# Tuning a minibinder against a calcineurin-like phosphoesterase

The target is a calcineurin-like phosphoesterase superfamily domain protein.

Target sequence: MAFYFIADTHFGHENALAFDNRPFKTIEEHDETLISNWNNAVGMDDEVFILGDISWYNVSRTLEIVKMLNGIKHFITGNHDKKLLKNREFQALFNEITAYKELDIGDGRGIVLSHYPIPCFNHHYYGWYHLYGHVHSSFEWNMMERVKFEMEQLYDKPCQMFNCGAMMAYMDYTPRTLEEILAGQNS

Starting binder sequence: GRLERRIIRRQIARLSALLDKWFGLYLKAKREGAPKRVIRKYFRIAREIRRAIKQLEKELRKA

Modelled complex:
Amino acid sequence: MAFYFIADTHFGHENALAFDNRPFKTIEEHDETLISNWNNAVGMDDEVFILGDISWYNVSRTLEIVKMLNGIKHFITGNHDKKLLKNREFQALFNEITAYKELDIGDGRGIVLSHYPIPCFNHHYYGWYHLYGHVHSSFEWNMMERVKFEMEQLYDKPCQMFNCGAMMAYMDYTPRTLEEILAGQNS
Amino acid sequence: GRLERRIIRRQIARLSALLDKWFGLYLKAKREGAPKRVIRKYFRIAREIRRAIKQLEKELRKA
């Protein structure tokens, strides 16, 4: 059993291919690759924390896709998930639905989970982590990385906040463990 | 004094422009999935510039 994280899968979102430079010719290729990558990485007993903005399809098609995905699923709500979250059958696919979570990793530290980046996330100077989405690889991500850098200089300690958007190079359209995300950084 | 502070402020401004350049290169490398050694090199350069700015800010307060 392992914990996996991913944000901003954007199933069915054709315009995301262009604005994120997602390397797929069609939305069908995009969605199939995400499903394949997910099921190759995640086993049935693993847990996945979805950090919002899961799908642009209607609820019926989104249900079909989520049912194909391995693992016990936890949903951290994003700004485009409202209609899906009104559906009871969709809600039933998730072990947990919340806007914010502090996930215990077993050694007195935690992971702050939110769709939105939180520059002064709880316990940032006590070795905690923050995993987020929303900003994709945009100018807002550049701003978050600069804030992260300045926090590290201010406290002389790591500021461990990481973008889990599917389009990030180290995510490569695949749910990742914390260890894999850390290994994908410049450290 | 006045002259010393003016000199330090000019140095901070020059290093700040370099920091913006190197941090931009770091982010570009990270976004594009460049080799880790390149990403780490650019980050290290940015960090060294930021530390130099921090030291100059201390000197500015003393001047």
């Amino acid at each position: 059993m392992a914990f996996y994280f991913i944000a901003d899968t954007h199933f069915g979102h054709e315009n995301a291919l262009a604005f994120d430079n997602r390397p797929f010719k069609t939305i069908e290729e995009h969605d199939e690759t995400l499903i394949s990558n997910w099921n190759n990485a995640v086993g049935m007993d693993d847990e996945v924390f979805i950090l919002g903005d899961i799908s642009w399809y209607n609820v019926s098609r989104t249900l079909e896709i989520v049912k194909m995905l391995n693992g016990i699923k936890h949903f951290i709500t994003g700004n485009h998930d409202k209609k899906l979250l009104k559906n009871r059958e969709f809600q039933a696919l998730f072990n947990e639905i919340t806007a914010y979570k502090e996930l215990d990793i077993g050694d007195g530290r935690g992971i702050v989970l939110s769709h939105y980046p939180i520059p002064c996330f709880n316990h940032h100077y006590y070795g905690w982590y923050h995993l987020y989405g929303h900003v994709h690889s945009s100018f807002e991500w550049n701003m978050m990385e600069r804030v992260k850098f300045e926090m590290e200089q201010l406290y002389d300690k790591p500021c461990q906040m990481f973008n889990c958007g599917a389009m990030m190079a180290y995510m490569d359209y695949t749910p990742r463990t914390l260890e894999e995300i850390l290994a994908g950084q410049n450290s | 004094g006045r002259l010393e502070r003016r000199i330090i402020r000019r140095q901070i401004a020059r290093l700040s422009a370099l920091l913006d350049k190197w941090f931009g290169l770091y982010l570009k490398a990270k976004r594009e999935g460049a080799p880790k050694r390149v990403i780490r090199k650019y980050f290290r350069i940015a960090r060294e510039i930021r530390r130099a700015i921090k030291q100059l800010e201390k000197e500015l307060r003393k001047a």

All structures and binding changes here are computed by a model rather than measured.

## Trial 1: L19F

If we make L19F, do we lose predicted affinity?

Prediction: No, affinity is kept at about the same level.

Leu19, in the binder's first helix, rests against target Arg146 and Phe149, and the larger phenylalanine meets the same pair. Elsewhere, binder Arg50 stops packing against target Glu150, and binder Lys54 loses its hydrogen bond to the backbone of target Gln153. The starting design remains the running best.

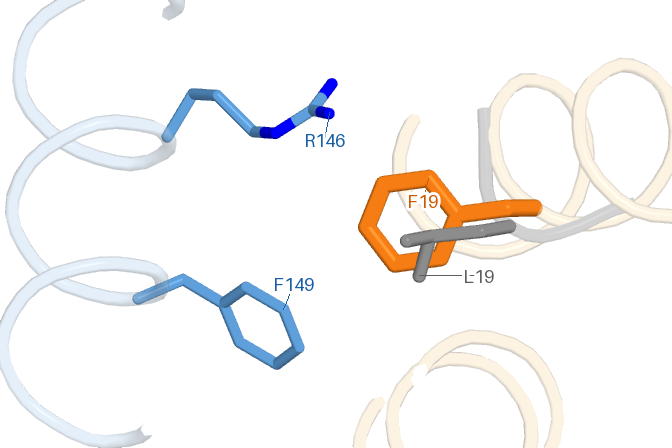
L19F beside target Arg146 and Phe149, with the old side chain gray, the new one orange and target residues blue. Each close-up shows one of several predicted models, with close polar atoms joined by dashes; the discussion ignores those that don't recur across predictions.

## Trial 2: F23I

Is F23I expected to increase the binder's affinity for the target?

Prediction: No; a large decrease is expected.

Phe23, in the binder's first helix, lies across target Glu145, Arg146 and Phe149. With isoleucine there, the model cannot place the binder reliably. A shorter, branched side chain probably cannot cover the surface that the flat ring does, although both are hydrophobic. Phe23 stays.

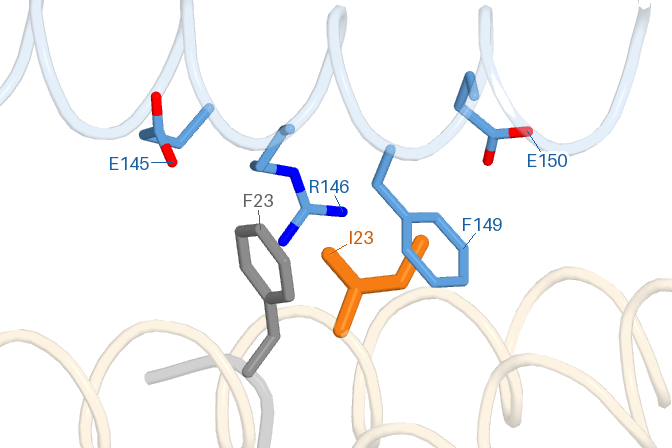
F23I with target Glu145, Arg146, Phe149 and Glu150.

## Trial 3: D20Y/R40N

Claim: the D20Y/R40N variant is a better binder than the running best. Agree or disagree?

Prediction: Disagree; it is modelled to bind worse.

Binder Asp20, in the first helix, forms a salt bridge with target Arg146, while binder Arg40, in the second, only grazes target Asn186 and Ser187. The variant has no dependable structure to inspect. Removing the negative charge opposite Arg146 is a plausible cause, but the two changes are not tested separately. Neither is kept.

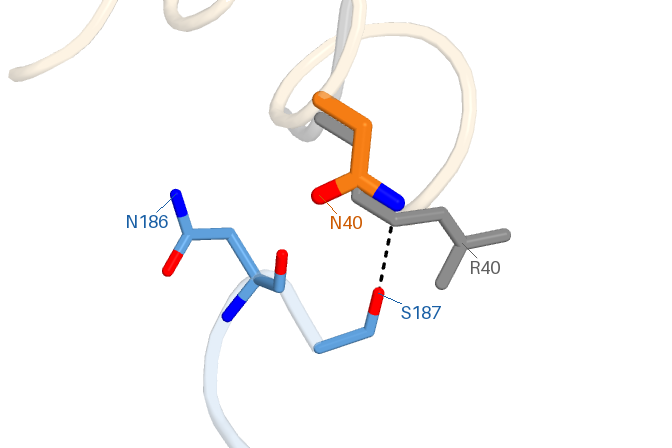
R40N near target Asn186 and Ser187.

## Trial 4: F43Y

Is the F43Y variant going to bind the target worse?

Prediction: No, it is predicted to bind better.

Phe43, in the binder's second helix, sits against target Phe149. Tyrosine preserves that contact and adds hydrogen bonds to target Glu152 and Gln153. Its hydroxyl seems well suited to an aromatic patch with a polar rim. Binder Lys36 also gains contact with target Asn186, while binder Lys54 loses its bond to the Gln153 backbone. F43Y becomes the running best.

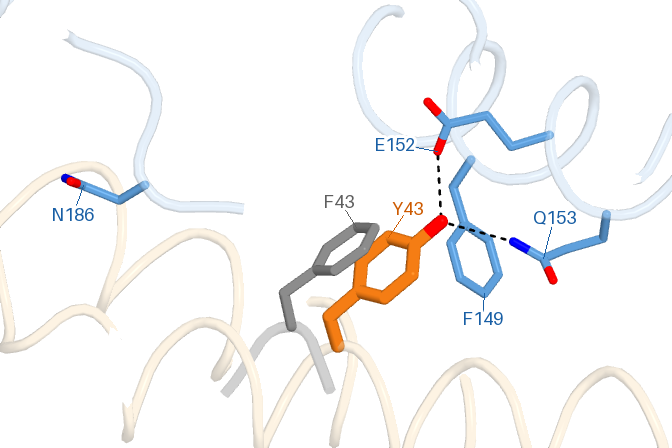
F43Y with target Phe149, Glu152, Gln153 and Asn186.

## Trial 5: E4R/K21F

Should we worry that E4R/K21F might wreck binding?

Prediction: Yes, binding is predicted to worsen sharply.

Neither Glu4 nor Lys21, both in the binder's first helix, touches the target consistently, and the variant yields no trustworthy complex. The contacts do not explain this result. Reversing one charge and replacing another with a hydrophobic ring might disturb the binder itself. Both changes are dropped.

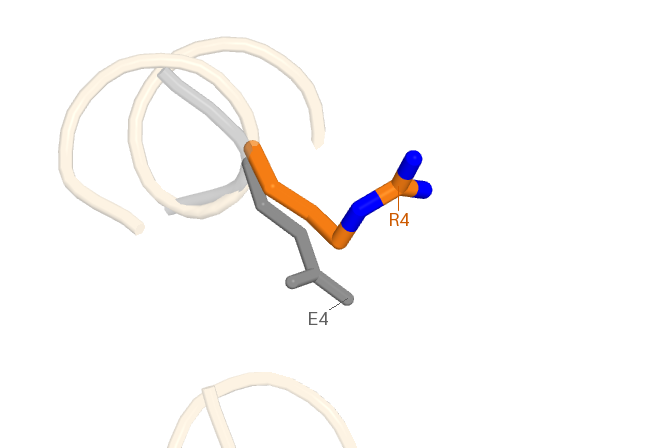
E4R, with the variant laid onto the earlier design's pose and no target residue near enough to draw.

## Trial 6: K54E

In the computational model, does K54E tighten or loosen the complex?

Prediction: Neither; the modelled complex is about as tight as before.

In the running best, Lys54 of the second helix only brushes target Gln153, and glutamate does the same. So marginal a contact with an uncharged partner may explain why reversing the charge matters little. Lys54 stays.

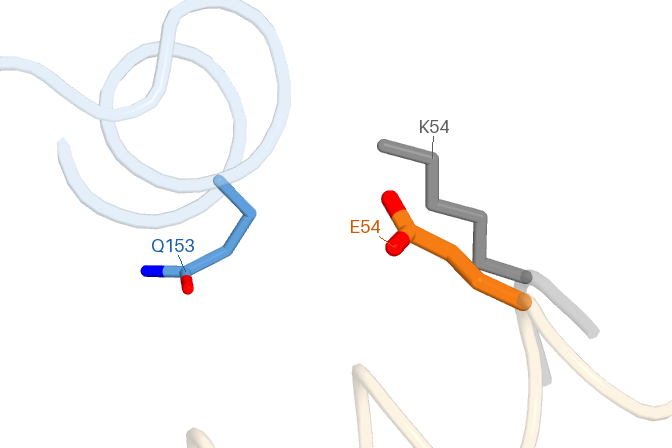
K54E beside target Gln153.

## Trial 7: G33L

If we make G33L, do we lose predicted affinity?

Prediction: No, we gain it.

Gly33, in the loop between the binder's helices, has no lasting contact with the target. Leucine reaches target Ala169, and binder Arg31 gains hydrogen bonds to target Ser137 and the backbone of Ser138. The benefit may come from covering a small hydrophobic spot, from seating the nearby arginine better, or both. G33L joins F43Y in the running best.

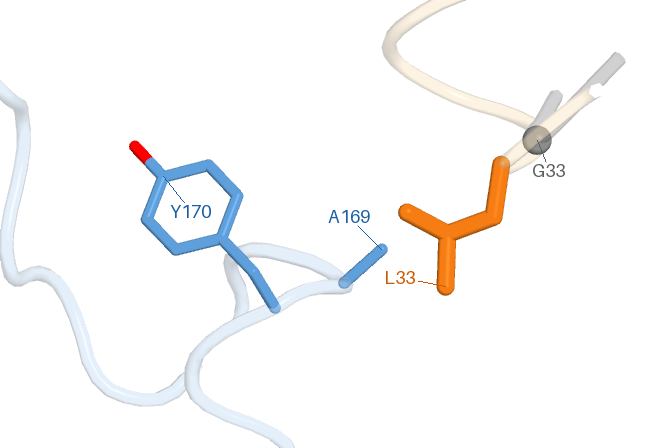
G33L with target Ala169 and Tyr170.

## Trial 8: R31K

Is R31K expected to increase the binder's affinity for the target?

Prediction: No; essentially no change is expected.

Arg31, in the binder's first helix, hydrogen-bonds to target Ser137 and Asn142 and to the backbones of Ser137 and Ser138. It also leans on target Trp141. Lysine retains only the Trp141 contact and the Asn142 bond, which suggests that the serine bonds are dispensable. With nothing gained, Arg31 stays.

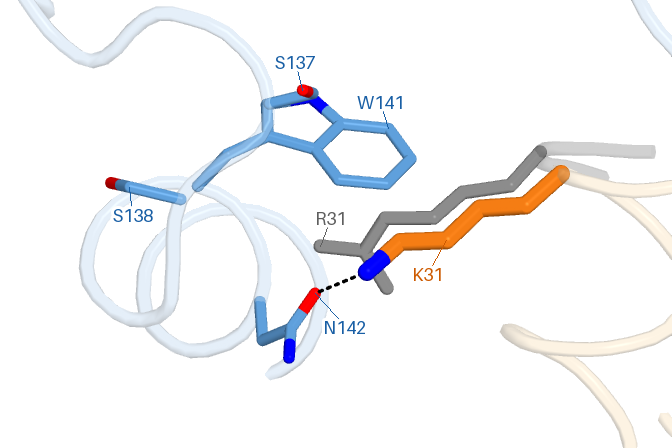
R31K with target Ser137, Ser138, Trp141 and Asn142.

## Trial 9: K30Y/I39T

Claim: the K30Y/I39T variant is a better binder than the running best. Agree or disagree?

Prediction: Disagree; its computed binding is worse.

Binder Lys30, in the first helix, forms a salt bridge with target Glu145, though it sits near the positive target Lys148. Tyrosine trades this for contacts with target Trp141, Tyr170 and Asn186 and a hydrogen bond to Gln185. In the binder's second helix, Thr39 touches Asn186 as Ile39 does.

Binder Arg31 also loses a hydrogen bond to target Ser137, as does binder Tyr43 to target Gln153. The new contacts apparently fail to repay the losses, though neither change can be blamed alone. Both are discarded.

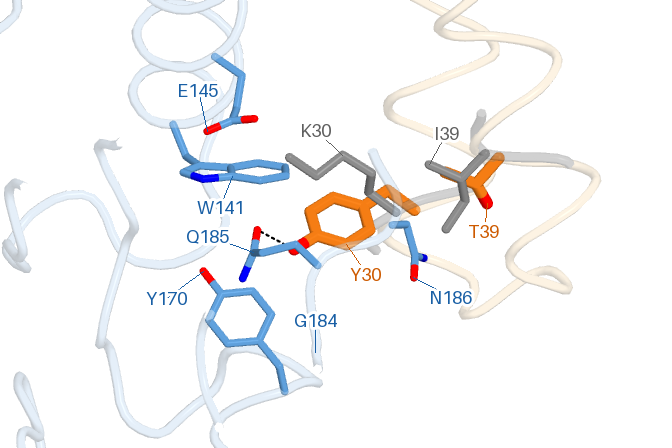
K30Y/I39T with target Trp141, Glu145, Tyr170, Gly184, Gln185 and Asn186.

## Trial 10: K36Y/R47L

Is the K36Y/R47L variant going to bind the target worse?

Prediction: Yes, far worse in the model.

Both positions lie in the binder's second helix. Lys36 hydrogen-bonds to the backbone of target Ala183, and Arg47 skims target Phe149 and Gln153. The variant's placement is too uncertain to read new contacts. Losing the backbone bond or the positive charges could matter, but the cause is unresolved. The running best stands.

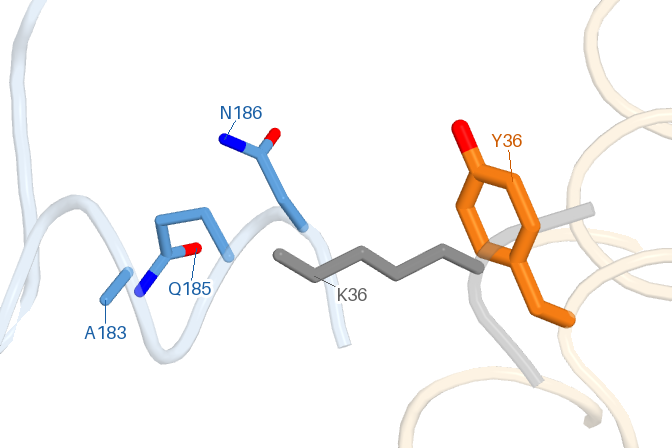
K36Y with target Ala183, Gln185 and Asn186.

## Trial 11: R47A

Should we worry that R47A might wreck binding?

Prediction: No, it seems to leave modelled binding alone.

Like arginine, alanine at binder position 47 makes only glancing contact with target Phe149 and Gln153. The long, charged side chain therefore looks unnecessary. This points suspicion in trial 10 toward K36Y, although leucine need not behave like alanine. R47A is not carried forward.

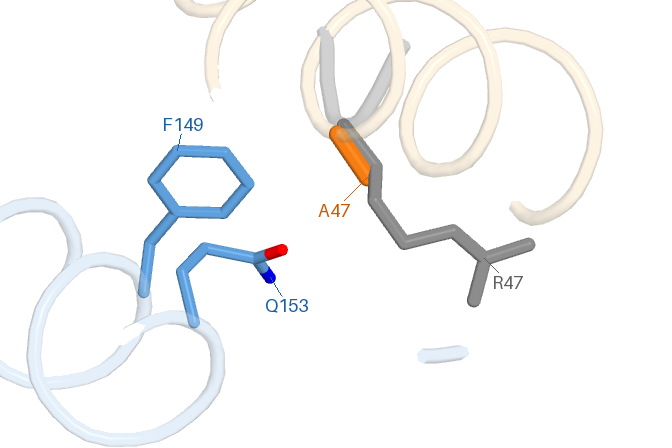
R47A near target Phe149 and Gln153.

## Trial 12: K30L/R31N

In the computational model, does K30L/R31N tighten or loosen the complex?

Prediction: It loosens the complex.

Binder Leu30 rests on target Trp141 but cannot replace lysine's salt bridge to target Glu145. Binder Asn31 loses arginine's hydrogen bonds and Trp141 contact, and hardly reaches target Ser137, Met168 and Ala169. Long, positive side chains seem to suit this end of the first helix, though each change's share is unknown. Neither is kept.

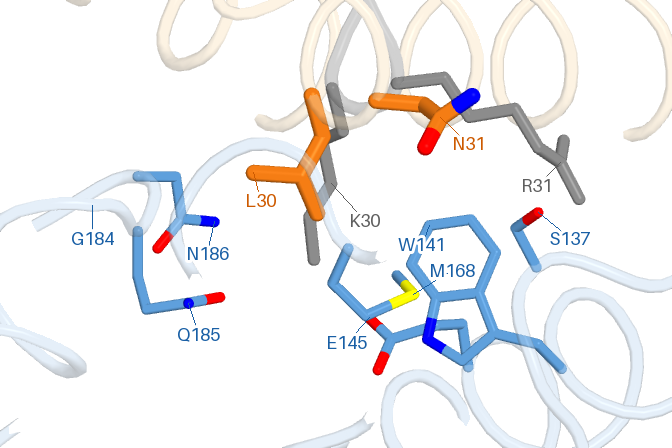
K30L/R31N with target Ser137, Trp141, Glu145, Met168, Gly184, Gln185 and Asn186.

## Trial 13: I39V/Y43N

If we make I39V/Y43N, do we lose predicted affinity?

Prediction: Yes, affinity falls steeply.

Both changes shrink side chains in the binder's second helix. Val39 scarcely reaches target Asn186, which Ile39 presses against. Asn43 keeps only a trace of tyrosine's contact with target Phe149 and loses the bonds to Glu152 and Gln153. Binder Leu27 also leaves target Trp141, and binder Arg31 releases the target's Ser138 backbone. Losing the ring is a likely contributor, but I39V may matter too. Both are dropped.

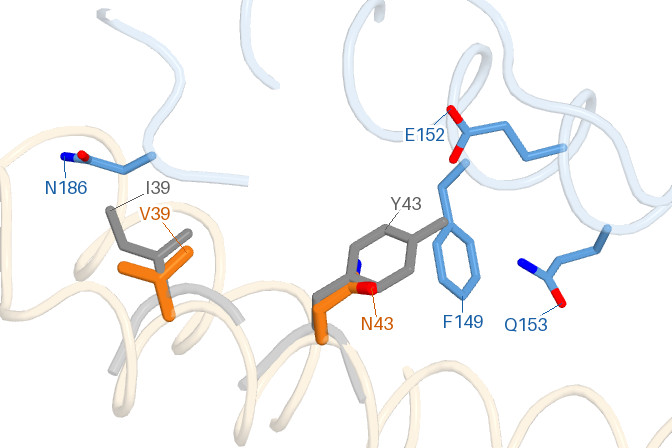
I39V/Y43N with target Phe149, Glu152, Gln153 and Asn186.

## Trial 14: F23W/R31M

Is F23W/R31M expected to increase the binder's affinity for the target?

Prediction: No; a large decrease is expected.

No reliable arrangement emerges for this variant. Tryptophan may be too bulky where binder Phe23 meets target Glu145, Arg146 and Phe149, and methionine cannot reproduce the hydrogen bonds of binder Arg31. Together with F23I, this suggests a close shape requirement at position 23, though R31M clouds the inference. The running best is unchanged.

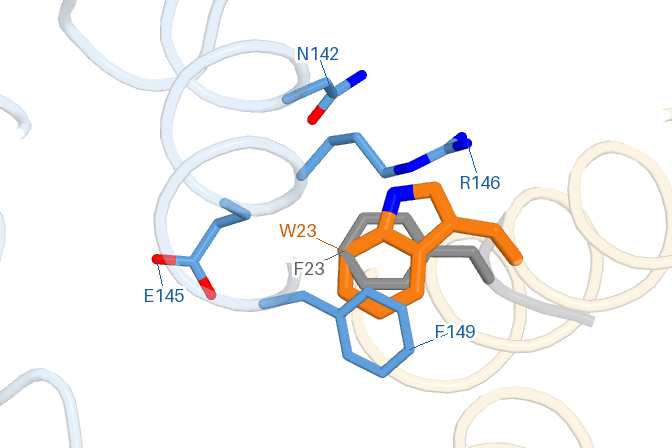
F23W with target Asn142, Glu145, Arg146 and Phe149.

## Trial 15: R31K/Y43F

Claim: the R31K/Y43F variant is a better binder than the running best. Agree or disagree?

Prediction: Disagree; it is expected to bind worse.

Binder Lys31 holds on to target Trp141, Asn142 and the Ser137 backbone. Binder Phe43 still meets target Phe149 but has no hydroxyl for Glu152 and Gln153. Binder Lys30 is no longer close to target Lys148, without rescuing the result. Since R31K alone is neutral, the missing hydroxyl is the probable cause, consistent with trial 4. Neither change is adopted.

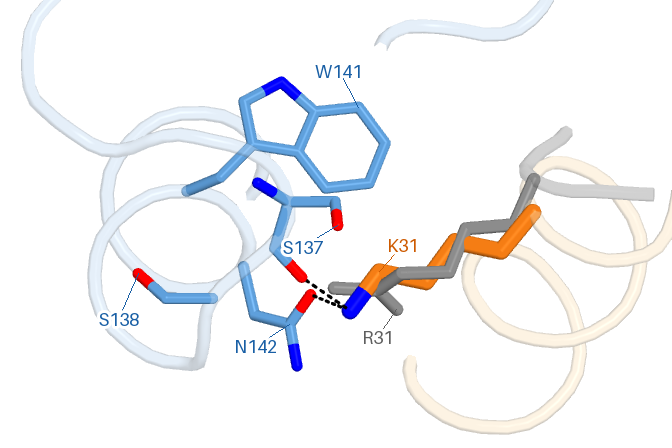
R31K beside target Ser137, Ser138, Trp141 and Asn142.

## Trial 16: A17R/R31K

Is the A17R/R31K variant going to bind the target worse?

Prediction: No, it is modelled to bind about equally well.

Position 17, in the binder's first helix, makes no persistent target contact as alanine or arginine. Binder Lys31 again keeps target Trp141 and Asn142 while giving up the serine bonds, echoing trial 8. The running best stays as it is.

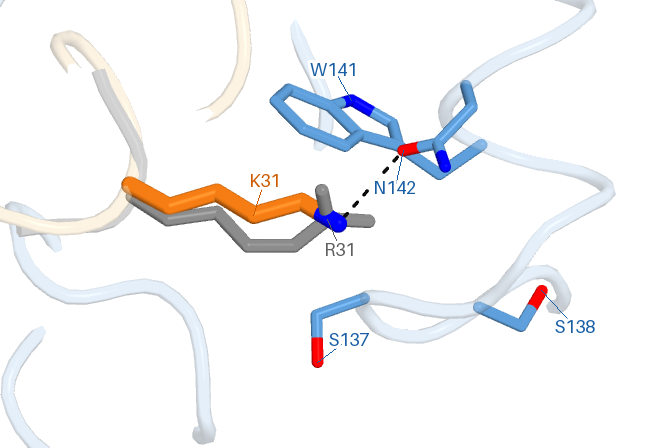
R31K among target Ser137, Ser138, Trp141 and Asn142.

## Trial 17: L19F/A46M

Should we worry that L19F/A46M might wreck binding?

Prediction: No, it is expected to enhance binding.

Binder Phe19 keeps leucine's partners, target Arg146 and Phe149. In the binder's second helix, Met46 meets Phe149 with a longer, more flexible side chain than alanine's. Binder Phe23 meanwhile exchanges its Phe149 contact for one with target Asn142.

Fuller hydrophobic packing around Phe149 plausibly explains the gain. L19F alone is neutral in the starting design, but A46M is never tried alone, so methionine may act independently or need the new ring. Both changes are kept.

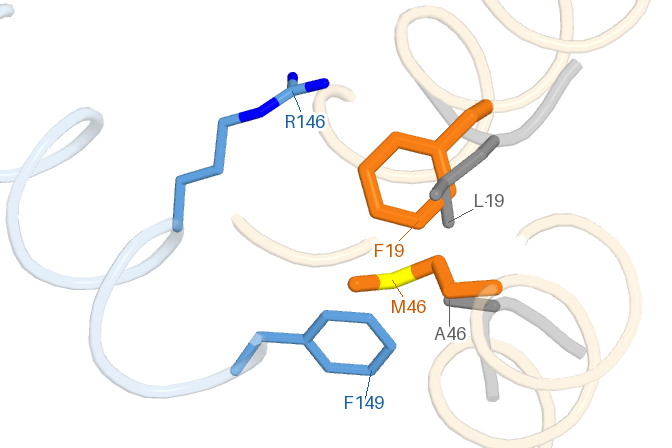
L19F/A46M with target Arg146 and Phe149.

## The overall best design

The overall best carries L19F/G33L/F43Y/A46M. It is predicted to bind far better than the start, with a confidently modelled interface.

Final binder sequence: GRLERRIIRRQIARLSALFDKWFGLYLKAKRELAPKRVIRKYYRIMREIRRAIKQLEKELRKA

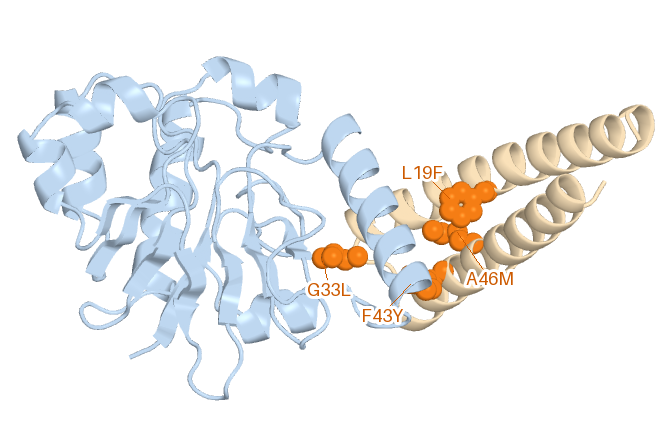
The whole final complex, with the target pale blue, the binder pale orange and side chains that differ from the start as orange spheres.

## What this target wants from a binder

The predictions favor hydrophobic cover along the target helix bearing Trp141 and Phe149, supplied by binder Phe19, Phe23, Leu27, Tyr43 and Met46. The clearest preference is tyrosine at 43, whose ring meets Phe149 while its hydroxyl reaches target Glu152 and Gln153. Leucine at binder position 33 extends the cover to target Ala169 and Tyr170.

Around this core, the favored design pairs opposite charges: binder Asp20 with target Arg146, binder Lys30 with target Glu145, and binder Arg50 with target Glu150. Binder position 31 accepts arginine or lysine to reach target Trp141 and Asn142, while binder Lys36 and Ile39 rest against target Asn186.

The predictions argue against isoleucine at binder position 23 and against removing the hydroxyl at 43. Paired changes warn, less decisively, against tryptophan at 23, shrinking 39 and 43, or giving up the charges at 20, 30 and 36. The binder tolerates Arg17, Ala47 and Glu54, but E4R/K21F shows that even changes away from the interface can carry a large predicted cost.